Interviewer: The target is a bacterial ribonuclease P protein component: MNKKHRLSRSADFERAYRQGKSIAGRYAVLYYFNKSGEVGECGPRLGVSVSRKVGGAVVRNRVKRILKEVFRARQERLAPDYDYVIIARTGLAEYIDKNRFEDVSGMVEDLFRRADLIQEAD

The starting binder is a nanobody, numbered sequentially: QVQLVESGGGLVQPGRSLRLSCAASGYDIEGLTMAWYRQAPGKQRELVASIFPFDITSYADSVKGRFTISRDNGKNTVYLQMNSLKPEDTAVYYCNVEYENYWGQGTQVTVSS

This is the structural model for those sequences.
């Protein structure tokens, strides 16, 4: 994922949690914070957080990689002036292993759609 | 069906402590933003404390340093430890899942000499 679209600073994660809004699903929670008007921070950014309850480090890194890939494939369709954080919940790693990438993508897209963050392409 | 059940309220003297509990059922609270609100007679409901993912917390100025919000995901429960209680803390305390509009029934806390 391009680093200009990566949320990596602890303060930016915390801001998304404290000042943003959230939508919860069975396997993930989406936090989103409107950053309109901030200088020097362009386009959508994604942070991924995975609870230690999801699994060991190898499992958590696999989950992060998959979620970042889902975001990268869809970022042009997302509302651009937001910082996004996806929190993986218990059961997501197993869901990823047992389902097709398209199913995982659809599950994540549902969170964005419920939050009205999907923009229609012409 | 989501249910939130608050408990632990009561009548206490100023300076004493109480611990409120909010047991959730029908919904896993891990990763969610949870909050405690309170409403005193004749006043609007006000935010007291919030707990965000990874146990990041926030407090109203009036309770900062005296109240502590926490959660136990294993018991699916959120807590509010209230120390150094004052008469102005008298209210019905409500637990809430932010942005999901789920509310508990409330528990009464009365701080009086």
């Amino acid at each position: 994922m391009n680093k200009k679209h990566r949320l990596s600073r602890s303060a930016d994660f915390e801001r998304a949690y404290r000042q943003g809004k959230s939508i919860a699903g069975r396997y993930a929670v989406l936090y989103y914070f409107n950053k309109s008007g901030e200088v020097g921070e362009c386009g959508p950014r994604l942070g991924v957080s995975v609870s230690r309850k999801v699994g060991g480090a190898v499992v958590r890194n696999r989950v992060k990689r998959i979620l970042k890939e889902v975001f990268r494939a869809r970022q042009e369709r997302l509302a651009p002036d937001y910082d996004y954080v996806i929190i993986a919940r218990t059961g997501l790693a197993e869901y990823i292993d047992k389902n097709r990438f398209e199913d995982v993508s659809g599950m994540v897209e549902d969170l964005f759609r419920r939050a009205d963050l999907i923009q229609e392409a012409d | 069906q989501v249910q939130l059940v608050e408990s632990g309220g009561g009548l206490v003297q100023p300076g004493r402590s109480l611990r409120l509990s909010c047991a959730a059922s029908g919904y896993d609270i891990e990763g969610l933003t949870m909050a405690w609100y309170r409403q005193a007679p004749g006043k609007q409901r006000e935010l007291v404390a919030s707990i965000f993912p990874f146990d990041i917390t926030s407090y109203a100025d009036s309770v900062k340093g005296r109240f502590t919000i926490s959660r136990d995901n294993g018991k699916n429960t959120v807590y509010l430890q209230m120390n150094s209680l004052k008469p102005e803390d008298t209210a019905v305390y409500y637990c809430n899942v932010e942005y999901e509009n789920y509310w508990g029934q409330g528990t009464q806390v009365t701080v009086s000499s």

Where do they meet?

Designer: The binder's CDR loops cover target strands bearing Val29, Tyr31 and Ile87, a helix bearing Tyr17 and Arg18, and loop residue Arg89. All structures and outcomes here are computed, not measured.

Interviewer: The first candidate has D28Y and G31L in CDR1. Asp28 lies against target Arg89, and Gly31's backbone hydrogen-bonds to target Tyr31. True or false: predicted binding weakens.

Designer: True, so the baseline stays. Leu31 reaches target Ile87 and Arg89, but Tyr28 keeps only a backbone bond to Arg89, and binder Glu30 loses its bond to target Thr90. Those losses may outweigh the gain.

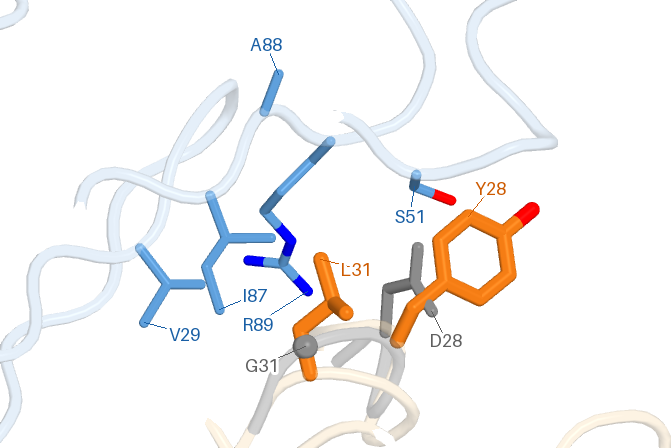
G31L and D28Y near target Ile87 and Arg89, with old side chains gray, new ones orange and target residues blue. Only one of the repeated predictions is pictured each time, with dashes for its possible hydrogen bonds; some don't hold up in repeat predictions, and the text doesn't count them.

Interviewer: I29Y replaces a residue grazing target Arg89, and G31Q that same glycine. Keep or toss?

Designer: Predicted binding is about level, so the baseline stands. Gln31 meets target Ile87, apparently to little net effect, while Tyr29 remains peripheral.

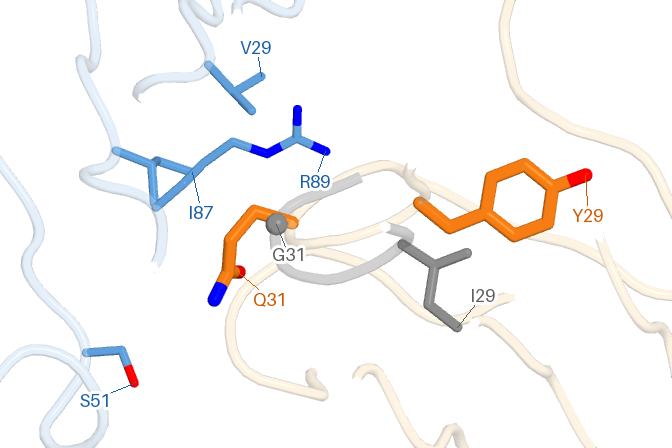
G31Q and I29Y near target Ile87 and Arg89.

Interviewer: In CDR2, Thr57's backbone bonds to target Arg18, which Ser58 only brushes. Would T57S with S58D bind less well?

Designer: No, it is predicted to bind better and becomes the baseline. Ser57 loses the bond, but Asp58 forms a salt bridge with Arg18, the likeliest source of the gain.

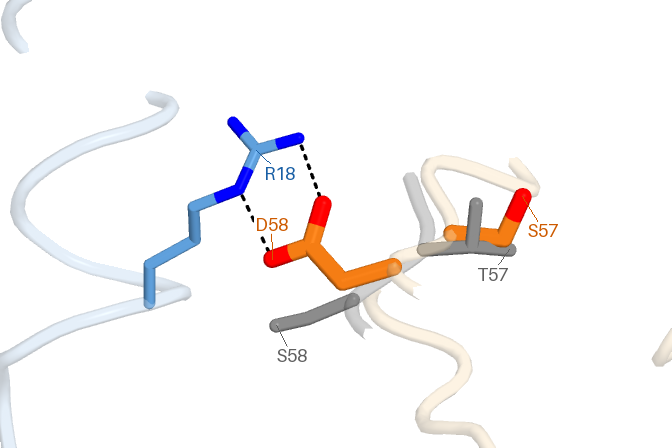
S58D and T57S beside target Arg18.

Interviewer: Do F54L and D58F improve binding? Phe54 contacts target Tyr17, Ser49, Ser51 and Ile87, and Asp58 holds that bridge.

Designer: No, modelled binding is worse. Leu54 reaches only the serines, and Phe58 rests on Arg18 without pairing with its charge. Either loss could matter.

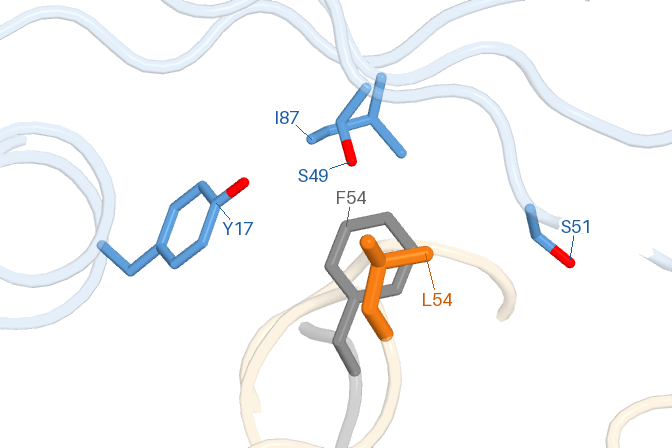
F54L near target Tyr17, Ser49, Ser51 and Ile87.

Interviewer: How does binding shift, if at all, with G31D and L32K? Gly31 bonds to target Tyr31, and Leu32 sits on target Val29.

Designer: Sharply downward in the prediction, with no reliable pose. Charges may be costly to bury against this largely nonpolar patch.

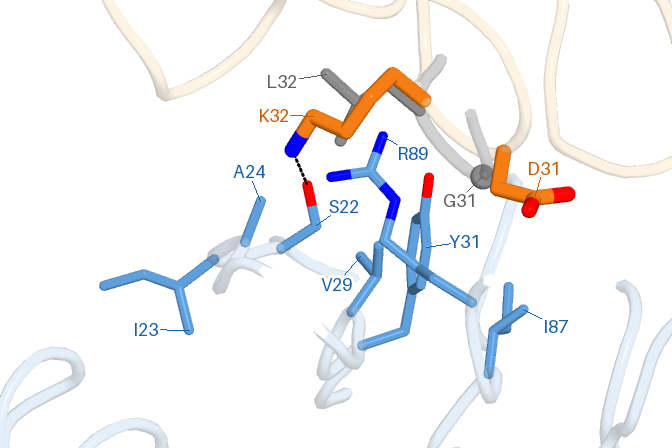
L32K and G31D near target Val29, Tyr31 and Ile87.

Interviewer: Glu30 bonds to target Arg89 and Thr90, beside Leu32 on Val29. True or false: E30Y with L32D weakens binding.

Designer: True, greatly, by prediction. No trustworthy pose emerges. Again a charge replaces the leucine, though losing Glu30 could also hurt.

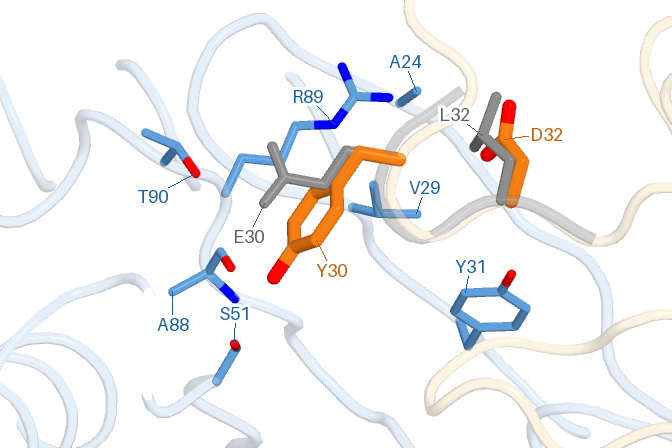
E30Y and L32D laid onto the baseline pose, near target Val29, Arg89 and Thr90.

Interviewer: G31F changes the glycine at target Tyr31, and Y99H a CDR3 residue bonded to target Gly20's backbone. Keep or toss?

Designer: Keep: predicted binding improves, making this the baseline. Both bonds survive, Phe31 covers target Ile87 and Arg89, and His99 lies against target Lys21. Binder Glu30 trades Thr90 for a salt bridge with target Lys53. The ring plausibly fills spare room, but Leu31 reached the same residues in a weaker candidate, and neither replacement is tested alone.

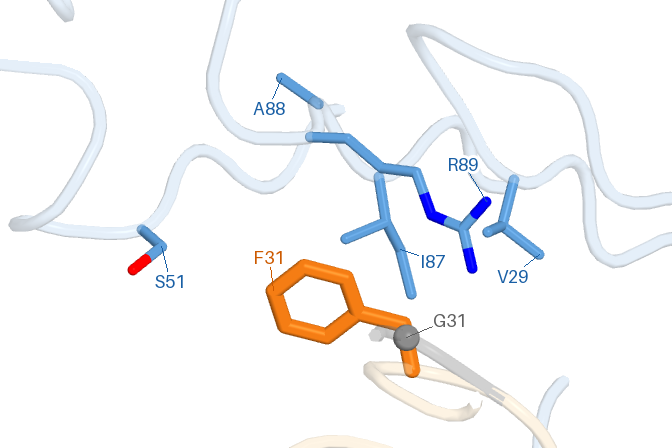
G31F near target Ile87 and Arg89.

Interviewer: Would L32Y with T33N bind less well? Leu32 touches target Val29, and Thr33 bonds to target Tyr31 through backbone and side chain.

Designer: Yes, far less well, the prediction says. Tyr32 adds target Ala24 and Asn33 adds target Tyr17, but binder Asp28 and Glu30 lose contacts with Arg89, and Phe54 leaves Ile87. The larger residues may displace the loops.

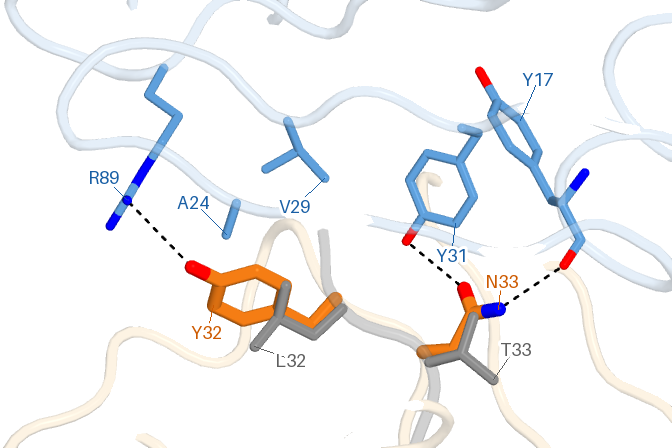
L32Y and T33N near target Tyr17, Ala24, Val29 and Tyr31.

Interviewer: Phe31 covers target Ile87 and Arg89, and CDR2's Phe52 covers target Tyr17 and Arg18. Do F31E and F52D help?

Designer: No, predicted binding is far worse, without a dependable pose. Nearby arginines probably cannot compensate for losing both rings.

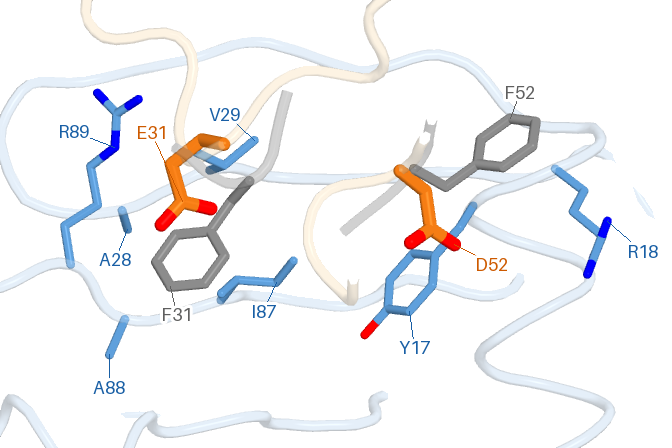
F31E and F52D laid onto the baseline pose, near target Tyr17, Arg18, Ile87 and Arg89.

Interviewer: How does binding shift with L32Y and H99F? Leu32 meets target Val29, and His99 meets target Gly20 and Lys21.

Designer: Steeply downward, as modelled. Phe99 moves to target Ser22 and Ala24, losing the Gly20 bond. Tyr32 bonds to Arg89, but binder Asp28 and Glu30 lose their backbone bonds there. Both Tyr32 candidates disturb this spot, suggesting crowding.

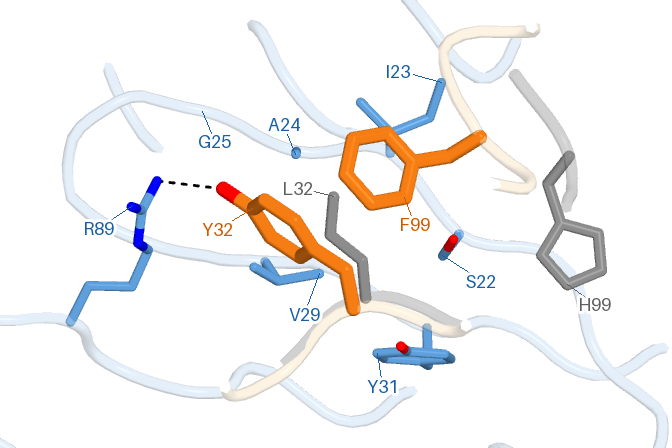
L32Y and H99F near target Ser22, Ala24, Val29 and Arg89.

Interviewer: True or false: F52D with H99Q weakens binding. The old residues lie on target Tyr17 and Arg18, and on Gly20 and Lys21, respectively.

Designer: True, predicted binding falls heavily and the pose is uncertain. Both Asp52 candidates fare this way, hinting that the target helix prefers nonpolar cover here.

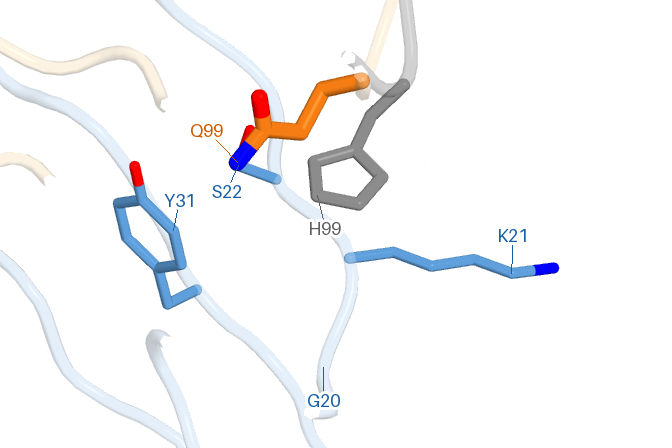
H99Q laid onto the baseline pose, near target Gly20 and Lys21.

Interviewer: Glu30 pairs with target Lys53, while Ser57 skims target Arg18. E30Q with S57E: keep or toss?

Designer: Toss, as computed binding is much worse. Neutral Gln30 keeps the backbone bond to Arg89 but loses the salt bridge, and Glu57 forms none with Arg18. Charge placement seems to matter.

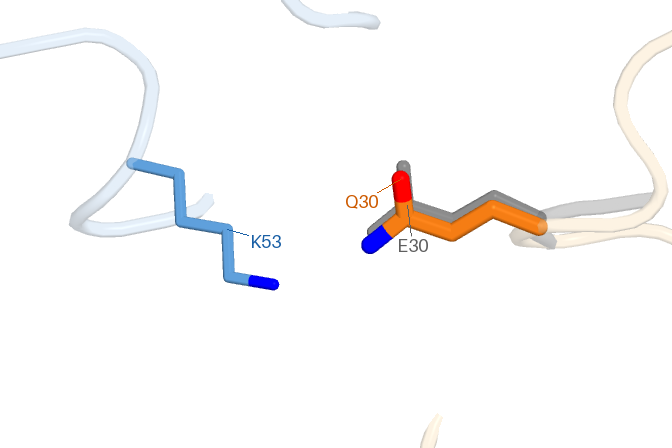
E30Q beside target Lys53.

Interviewer: Would F54P with I56L bind less well? Phe54 touches target Tyr17, Ser49 and Ile87, and Ile56 touches target Glu14 and Tyr17.

Designer: Yes, much less well in the model. Pro54 makes no lasting contact, and Leu56 swaps Tyr17 for Arg18. Uncovering Tyr17 is a likely cost.

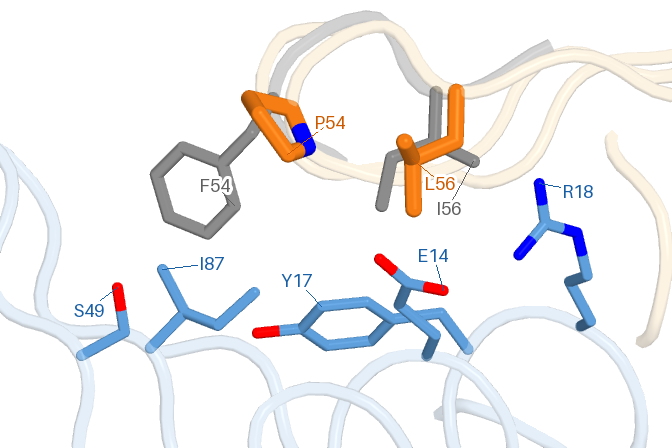
I56L and F54P near target Glu14, Tyr17, Arg18 and Ile87.

Interviewer: Do T33L and F52L strengthen binding? Thr33 bonds to target Tyr31, and Phe52 rests on the target helix.

Designer: No, predicted binding drops. Leu52 retains Tyr17 and Arg18, but Leu33 has no hydroxyl and keeps only the backbone bond. Binder Phe54 also leaves Tyr17, so the cause may be shared.

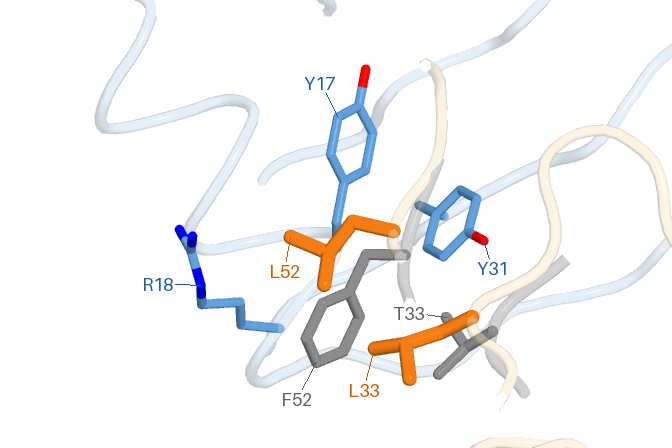
T33L and F52L near target Tyr17, Arg18 and Tyr31.

Interviewer: Pro53 nestles against target Tyr17, Tyr31 and Ile87, and Asp58 pairs with target Arg18. How do P53L and D58P shift binding?

Designer: Far downward, by prediction, with no credible pose to explain it. Moving a proline may reshape CDR2, and the acid is gone too.

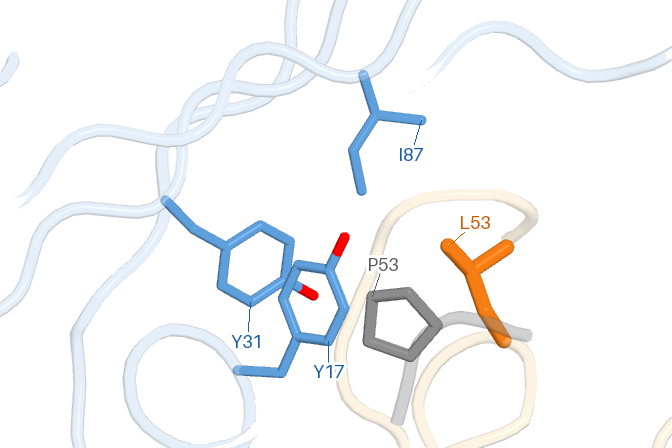
P53L laid onto the baseline pose, near target Tyr17, Tyr31 and Ile87.

Interviewer: Asp28 leans on target Arg89, and Asp58 bridges to target Arg18. True or false: D28G with D58L weakens binding.

Designer: True, and the predicted loss is large. Gly28 keeps just its backbone bond, binder Glu30 loses its own to Arg89, and Leu58 hardly reaches Arg18. The hold on both arginines apparently loosens.

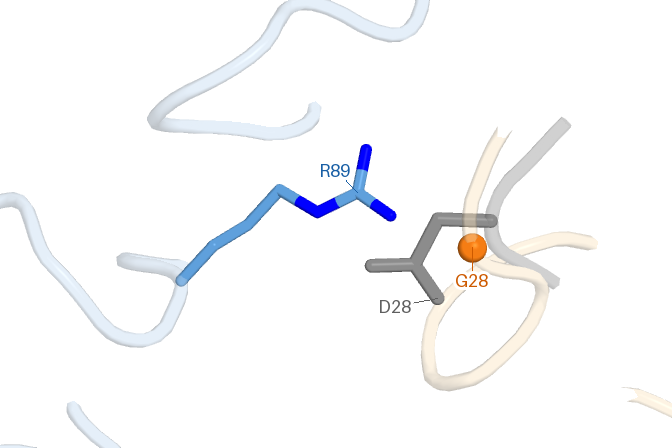
D28G beside target Arg89.

Interviewer: Which design is best overall?

Designer: The one carrying G31F, T57S, S58D and Y99H, predicted to bind far better than the start, with a confident interface: QVQLVESGGGLVQPGRSLRLSCAASGYDIEFLTMAWYRQAPGKQRELVASIFPFDISDYADSVKGRFTISRDNGKNTVYLQMNSLKPEDTAVYYCNVEHENYWGQGTQVTVSS

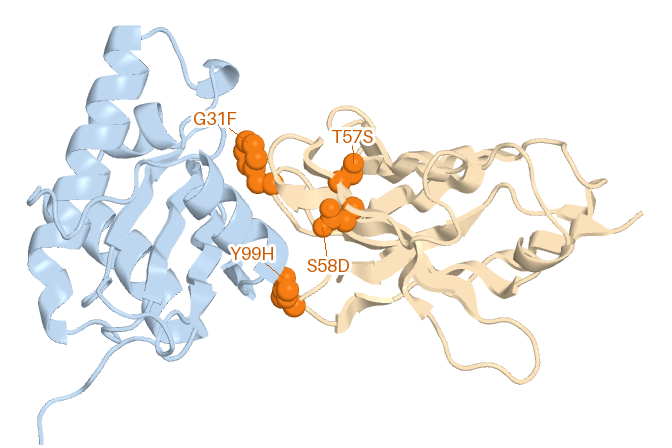
The final complex, with target pale blue, binder pale orange and changed side chains as orange spheres.

Interviewer: What does this target want from a binder?

Designer: The predictions favor a nonpolar core: binder Phe31 on target Ile87 and Arg89, Leu32 on Val29, and Phe52, Pro53, Phe54 and Ile56 around Tyr17. They also favor polar partners: binder Thr33 for target Tyr31, His99 for Gly20's backbone, Asp28 against Arg89, and acids at binder positions 30 and 58 for Lys53 and Arg18.

They disfavor charges at binder positions 31, 32 and 52, tyrosine at 32, shrinking Phe54, and removing those acids. Since the replacements come in pairs, each single-position preference remains an inference.